# A helical minibinder against a Spirosoma response regulator receiver protein

This site asks a binder to cover greasy side chains while satisfying the charges and backbone groups scattered among them. The target, a response regulator receiver protein from Spirosoma, presents a helix face, a strand and nearby loops to the two helices of an 82-residue minibinder.

Target sequence: MYMDTRTERGLVIFIATDSDDEFYFYRQAFADVCPVAILYFFTRKGDLLDALKQDIYPKPALIVMDWNMAARKGYVVLSWLAQSPVWQVIPVVIMTDAHKPVDEVKCAQLGYELVLPKEPSYTKQLKQLRGLVRAFM

Starting binder: MSKEELIKEIEELKEELHILYKINNKGFRFFVKLEKEFKKEGASEEVLKKVKKAKRKFVEEKDEEAREVAREIIKLLEELKK

Predicted starting complex, target first:
């Protein structure tokens, strides 16, 4: 391939969540809705910000991030992404639990307006993820 | 290890990391296809359960491998900063 990773960048999705069960869920869901996607997984161990800063991963077409990761330590990850010329153009979707309060105004002030509730059924979650793939990939 | 050798090792490991994620994704997709084919051939629920278990085991092992490579890259980056 004579080009850089631009073609593979369009296939890369970052998934940042705090549970292995959710990683398995996203693998299953994206195998259905976008089987060519290459999923990179990040945990709550605080390694996401360090990994982004050290530039050891290809740039994704989309970042799907749990609210817990997004709001952690005063929104440090979102703030960093928003200030980076390279990363600020990458779409971020923040996934929330239906019953937890979220500060959508703060996210919007940082430039991240796409805050979506986690759907309770697999069928509805697939529809939600298909919409994201269609919009951003 | 010299600074030049560290840089080369880091770049090789970054490529290995990306390859591991591609293998992990493609391997999971093959298991999804395998499960679908067994279902079409009339496989029992017990056989389908075993395929699902193998699918989960595959991704857990490959995720661990990828995390180990990423951790090694970070260690080398810290060494490079000395």
């Amino acid at each position: 391939m004579y080009m850089d990773t631009r073609t593979e960048r369009g296939l890369v999705i970052f998934i940042a969540t705090d549970s292995d069960d959710e990683f398995y869920f996203y693998r299953q869901a994206f195998a259905d809705v976008c089987p060519v996607a290459i999923l990179y997984f990040f945990t709550r161990k605080g390694d996401l910000l360090d990994a982004l800063k050290q530039d050891i991963y290809p740039k994704p077409a989309l970042i799907v991030m749990d609210w817990n990761m997004a709001a952690r330590k005063g929104y440090v990850v979102l703030s960093w992404l928003a200030q980076s010329p390279v990363w600020q153009v990458i779409p971020v979707v923040i996934m929330t639990d239906a019953h937890k309060p979220v500060d959508e105004v703060k996210c919007a002030q940082l430039g991240y307006e796409l805050v979506l509730p986690k759907e309770p059924s697999y069928t509805k979650q697939l529809k939600q993820l298909r919409g994201l793939v269609r919009a951003f990939m | 290890m010299s600074k030049e050798e560290l840089i080369k090792e880091i770049e090789e490991l970054k490529e290995e990391l990306h390859i591991l994620y591609k293998i992990n994704n493609k391997g999971f997709r093959f298991f999804v296809k395998l499960e679908k084919e067994f279902k079409k051939e009339g496989a029992s629920e017990e056989v389908l359960k075993k395929v699902k278990k193998a699918k989960r085991k595959f991704v857990e092992e490959k995720d661990e491998e990828a995390r180990e490579v990423a951790r090694e890259i970070i260690k080398l980056l810290e060494e490079l900063k000395k």

All structures and changes in binding described here are predictions, not measurements. Each trial makes substitutions in the best binder so far, called the parent, and is compared with it.

## The target's strand and neighbouring helix

Trial 1 combines Asn25→Val, Arg56→Met and Glu78→Ser. In the parent, Asn25 hydrogen-bonds to the backbone of target Ala37 and touches Ile38, Arg56 pairs with target Asp21 and rests on Tyr24, and Glu78 grazes target Gln54. The variant ranks worse and is dropped. It cannot be placed reliably on the target. Removing polar partners at 25 and 56 may be responsible, but the substitutions are not separated.

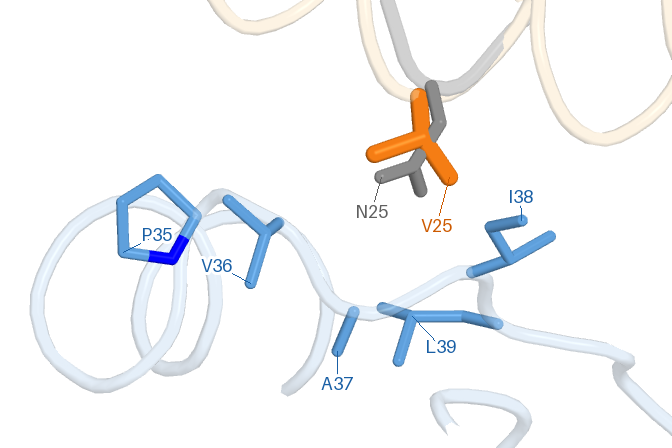
Asn25→Val near target Ala37, Ile38 and Leu39, with the old side chain gray, the new one orange and target residues blue. Only one of the repeated predictions is pictured each time, with dashes for its possible hydrogen bonds; some don't hold up in repeat predictions, and the text doesn't count them.

Trial 2 makes Lys62→Ile, Asp63→Glu and Leu77→Gln. Lys62 has no lasting contact, Asp63 forms a salt bridge with target Arg27, and Leu77 leans on target Gln54. Predicted binding is essentially unchanged, so the parent stays. Ile62 remains unengaged, Glu63 keeps the bridge and reaches target Phe23, and Gln77 bonds to the Gln54 backbone. These gains may be offset elsewhere, as binder His18 loses its bond to target Glu8 and binder Phe28 leaves target Tyr24.

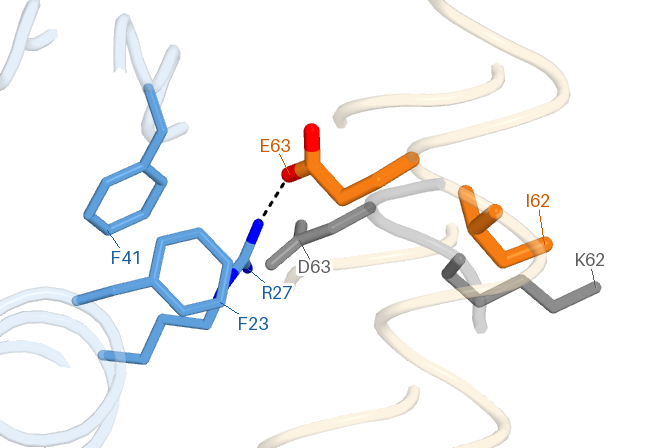
Asp63→Glu and Lys62→Ile, with target Phe23, Arg27 and Phe41.

Trial 3 makes His18→Phe, Tyr21→His and, again, Asp63→Glu. Besides the Asp63 bridge, the parent has His18 hydrogen-bonded to target Glu8 and Tyr40 and lying against Ile38, and Tyr21 against target Tyr40 and Tyr57. Predicted binding is improved, and all three are carried forward. Phe18 spreads across target Glu8, Arg9, Ile38, Tyr40 and Pro58, His21 retains Tyr40, and Glu63 again meets Phe23 and Arg27. Binder Glu15 gains a salt bridge to target Arg9, while binder Leu77 slips from Gln54. Broader nonpolar coverage plausibly helps, though the credit belongs to the set.

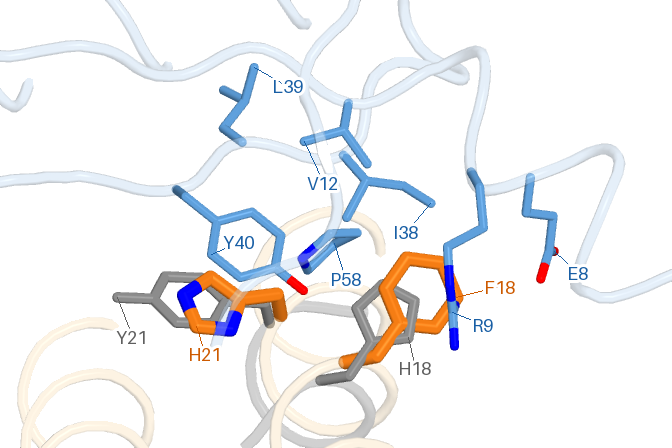
His18→Phe and Tyr21→His among target Glu8, Arg9, Ile38, Tyr40 and Pro58.

## The target patch from Gln54 to Tyr57

Trial 4, Leu17→Ala, shortens a side chain that rests on target Tyr57. The substitution is predicted to weaken binding and is not kept. Ala17 makes no lasting contact, and a new bond from binder His21 to the backbone of target Leu39 does not compensate. A methyl group is probably too short to cover the tyrosine ring.

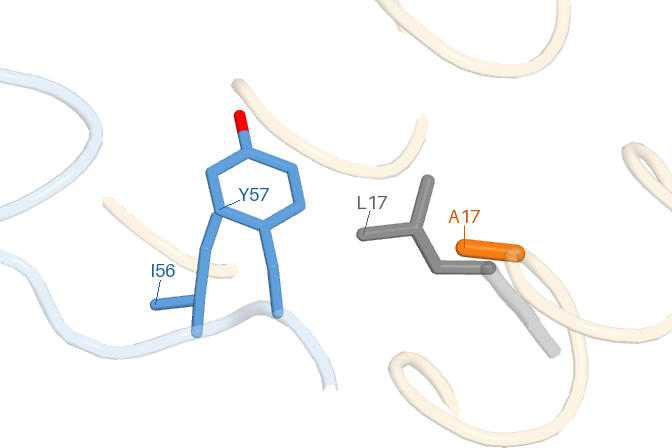
Leu17→Ala beside target Ile56 and Tyr57.

Trial 5 combines Leu17→Ser, Val32→Tyr and Ile74→Ser. On the target, Leu17 covers Tyr57, Val32 brushes Gln28, and Ile74 lies against Gln54 and Ile56. The variant ranks far worse and is discarded. No dependable binding arrangement emerges. Losing two nonpolar contacts is a likely cause, consistent with trial 4, although the bulky tyrosine could also interfere.

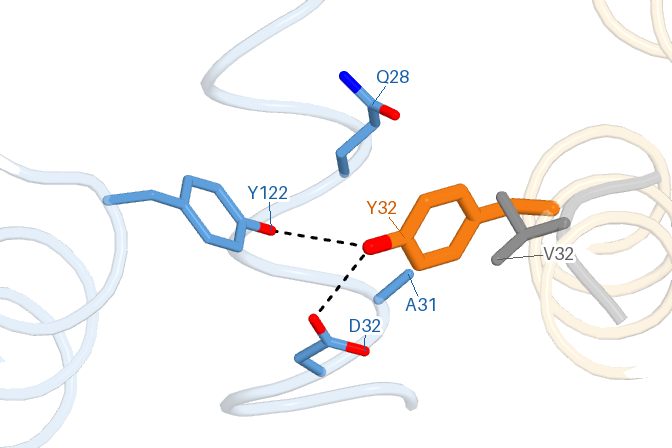
Val32→Tyr near target Gln28, Ala31 and Asp32.

Trial 6 is Leu77→Lys, at a residue now only skimming target Gln54 and Ile56. The predicted effect is positive, and Lys77 joins the parent. It hydrogen-bonds to the Gln54 backbone, so a long, flexible donor seems to suit this edge better than leucine. Glutamine made such a bond in trial 2, where other changes obscure its value.

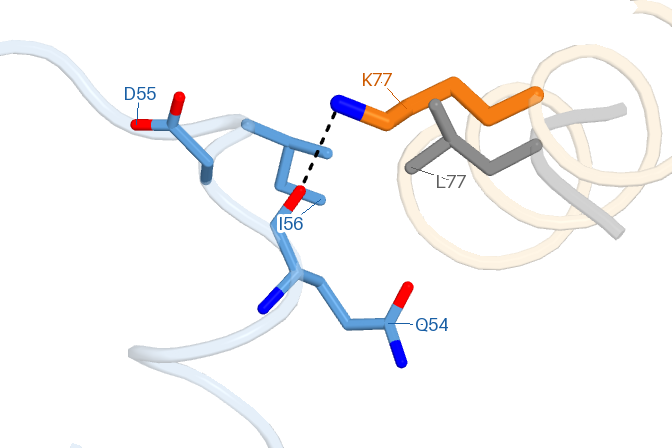
Leu77→Lys beside target Gln54, Asp55 and Ile56.

## Around target Arg27 and Ile38

Trial 7, Glu63→Val, replaces the residue that pairs with target Arg27 and touches Phe23. Predicted binding is greatly reduced, so Glu63 stays. Valine scarcely reaches either partner. It lacks both charge and length, which suggests that the salt bridge, with the accompanying packing, is an important anchor.

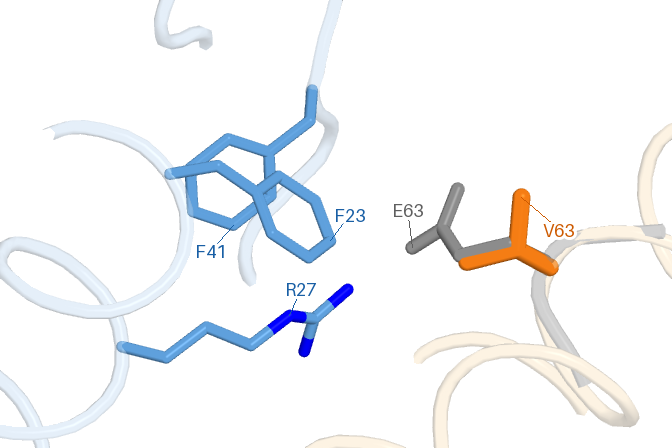
Glu63→Val facing target Phe23 and Arg27.

Trial 8 makes Phe28→Glu, Ile74→Val and Lys77→Pro. Phe28 lies across target Arg27, Gln28 and Ala31, Ile74 contacts target Gln54 and Ile56, and Lys77 bonds to the Gln54 backbone. The predicted effect is strongly negative, and none is retained. The model gives no trustworthy pose. A charge replacing an interface ring and a helix-disrupting proline are both plausible causes, and their shares cannot be assigned.

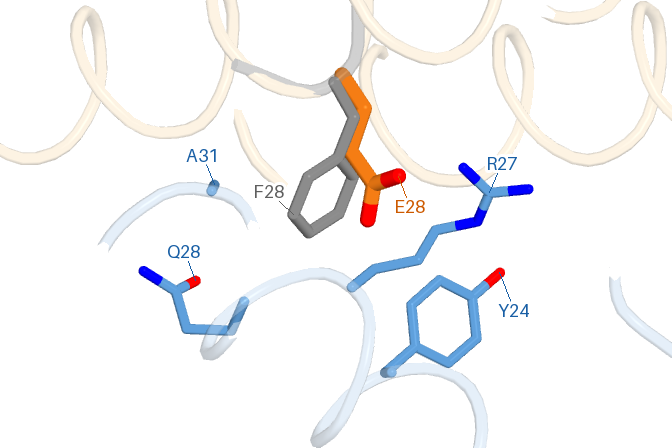
Phe28→Glu laid onto the parent's pose, with target Tyr24, Arg27, Gln28 and Ala31.

Trial 9, Phe18→Tyr, adds a hydroxyl to the ring contacting target Glu8, Ile38 and Pro58. It ranks worse, and Phe18 remains. Tyr18 keeps Ile38, touches target Arg9 and bonds to the Gly10 backbone, but gives up Glu8 and Pro58. Accommodating the hydroxyl may pull the ring from a better seat.

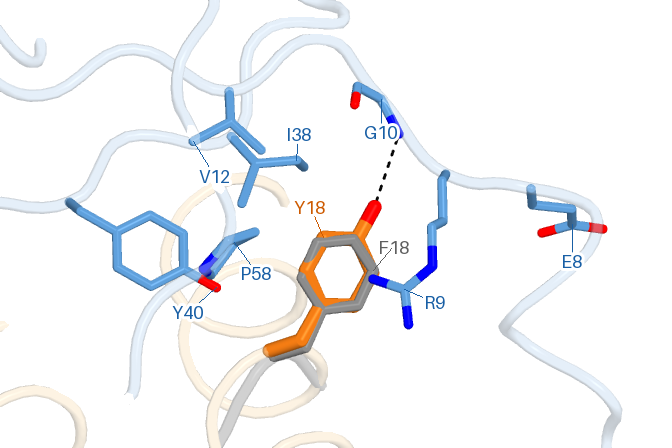
Phe18→Tyr among target Glu8, Arg9, Gly10, Ile38 and Pro58.

Trial 10 is Lys55→His, where the lysine makes only glancing contact with target Gln28. This is predicted to weaken binding severely and is set aside. The variant has no reliable placement, and so faint an original contact does not explain the size of the loss.

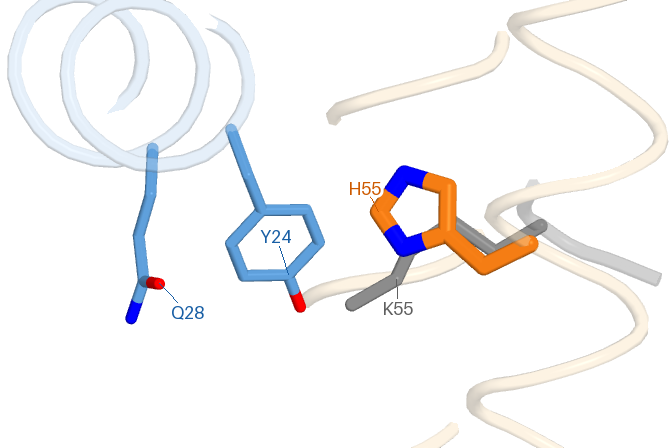
Lys55→His near target Tyr24 and Gln28.

Trial 11, Asn24→Trp, enlarges a residue that just brushes target Arg27. It ranks far worse, leaving the parent in place. Trp24 settles against Arg27, while binder Glu63 loses contact with target Phe23. The indole may crowd the anchor examined in trial 7.

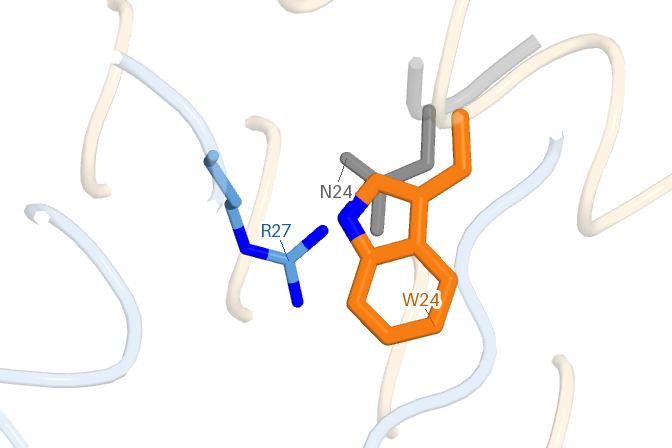
Asn24→Trp next to target Arg27.

Trial 12, Lys22→His, changes a residue lying along target Ile38. Predicted binding is reduced, so Lys22 is retained. His22 still touches Ile38, but binder Phe18 loses target Glu8. Lysine's reach and charge may better suit the nearby Glu8, with which it pairs in the starting design.

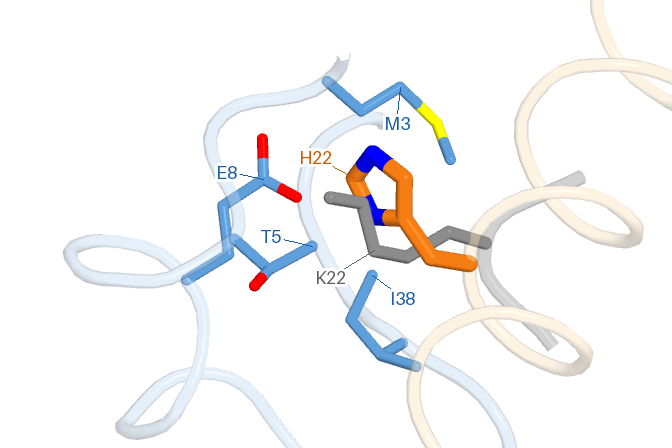
Lys22→His near target Glu8 and Ile38.

Trial 13 is Asn25→Ser, altering the side chain bonded to the backbone of target Ala37. The substitution is predicted to strengthen binding and is adopted. Ser25 bonds instead to the backbone of target Leu39, as does binder His21 in this model. The shorter polar side chain may let the helix fit the strand more closely; the valine of trial 1 offers no such bond.

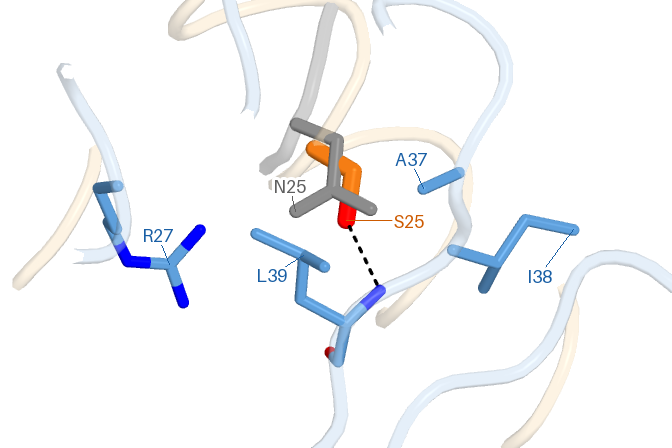
Asn25→Ser along target Ala37, Ile38 and Leu39.

## The rim and centre of the interface

Trial 14 combines Glu9→Lys, Lys57→Ala and Ile73→Ser. Only Ile73 has a steady partner, target Ile56. The variant ranks better and becomes the parent. Lys9 and Ala57 remain unengaged, and Ser73 still touches Ile56. Binder Lys22 now rests against target Glu8, and binder Lys77 against target Gln54. A small adjustment in fit is possible, but the contacts do not reveal which substitution helps.

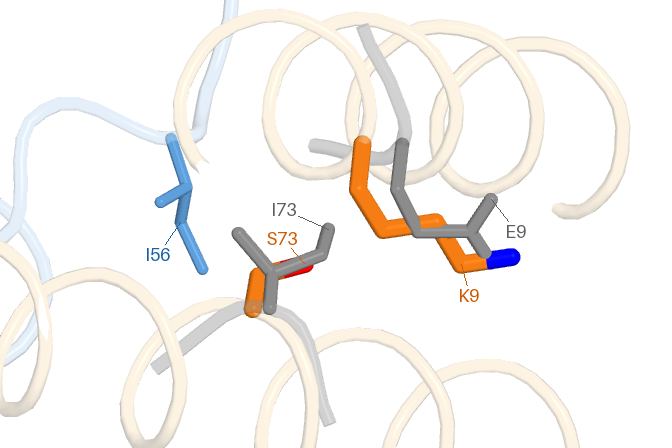
Ile73→Ser and Glu9→Lys, with target Ile56.

Trial 15 makes Glu15→Leu, Arg56→Lys and Val59→Ile. Glu15 pairs with target Arg9, Arg56 lies on target Tyr24, and Val59 contacts target Phe23 and Arg27. Predicted binding is sharply reduced, and the set is rejected. Leu15 has no steady partner, Lys56 keeps Tyr24, and Ile59 adds Tyr24 to its contacts. Binder Phe18 trades target Arg9 for Thr5, and binder Phe28 loses target Gln28. The missing salt bridge is a reasonable suspect, though extra bulk at 59 could also shift the binder.

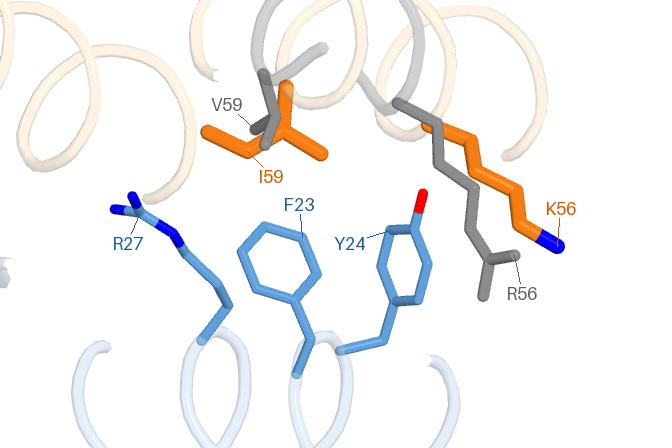
Val59→Ile and Arg56→Lys against target Phe23, Tyr24 and Arg27.

Trial 16, His21→Leu, replaces the ring resting on target Tyr40. The predicted effect is large and negative, so His21 stays. Leu21 touches Tyr40 and target Pro58, and binder Phe18 also reaches Pro58, while binder Lys77 loses its packing against target Gln54. A flat, polar ring may suit this spot better than a branched hydrocarbon, though the contacts explain the loss only partly.

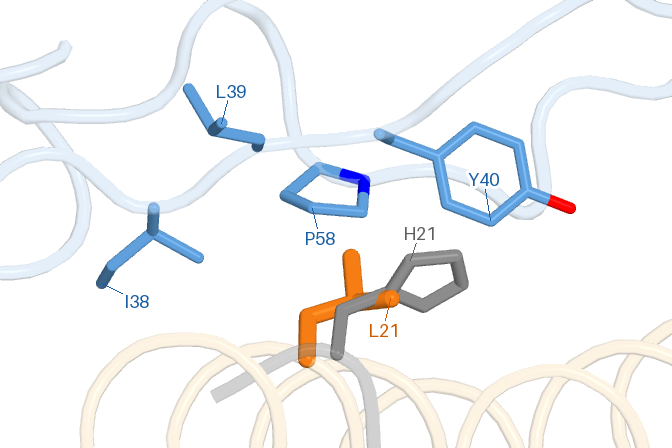
His21→Leu near target Leu39, Tyr40 and Pro58.

## The complete interface

The best design is that of trial 14, which ranks far better than the start and has a confidently predicted interface. It carries Glu9→Lys, His18→Phe, Tyr21→His, Asn25→Ser, Lys57→Ala, Asp63→Glu, Ile73→Ser and Leu77→Lys.

Final binder: MSKEELIKKIEELKEELFILHKINSKGFRFFVKLEKEFKKEGASEEVLKKVKKAKRAFVEEKEEEAREVARESIKLKEELKK

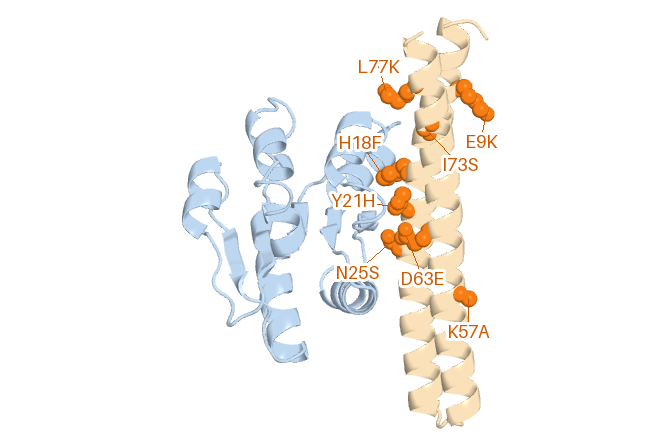
The final complex, with the target pale blue, the binder pale orange and side chains that differ from the start as orange spheres.

On the binder's first helix, the predictions favor leucine at 17 against target Ile56 and Tyr57, phenylalanine at 18 and lysine at 22 beside target Glu8 and Ile38, histidine at 21 on target Tyr40, and serine at 25 bonding to the target's Leu39 backbone. On the second, they favor glutamate at 63 for target Arg27 and Phe23, and lysine at 77 for the target's Gln54 backbone. Binder Glu15, Phe28 and Ile74 also look worth keeping, although they are changed only in combinations.

The predictions disfavor shrinking binder position 17, removing the acid at 63, or introducing tyrosine at 18, leucine at 21, tryptophan at 24, or histidine at 22 or 55. Added contacts often accompany weaker predicted binding here, so extra bulk is best avoided where it could disturb the existing packing, salt bridges and backbone hydrogen bonds.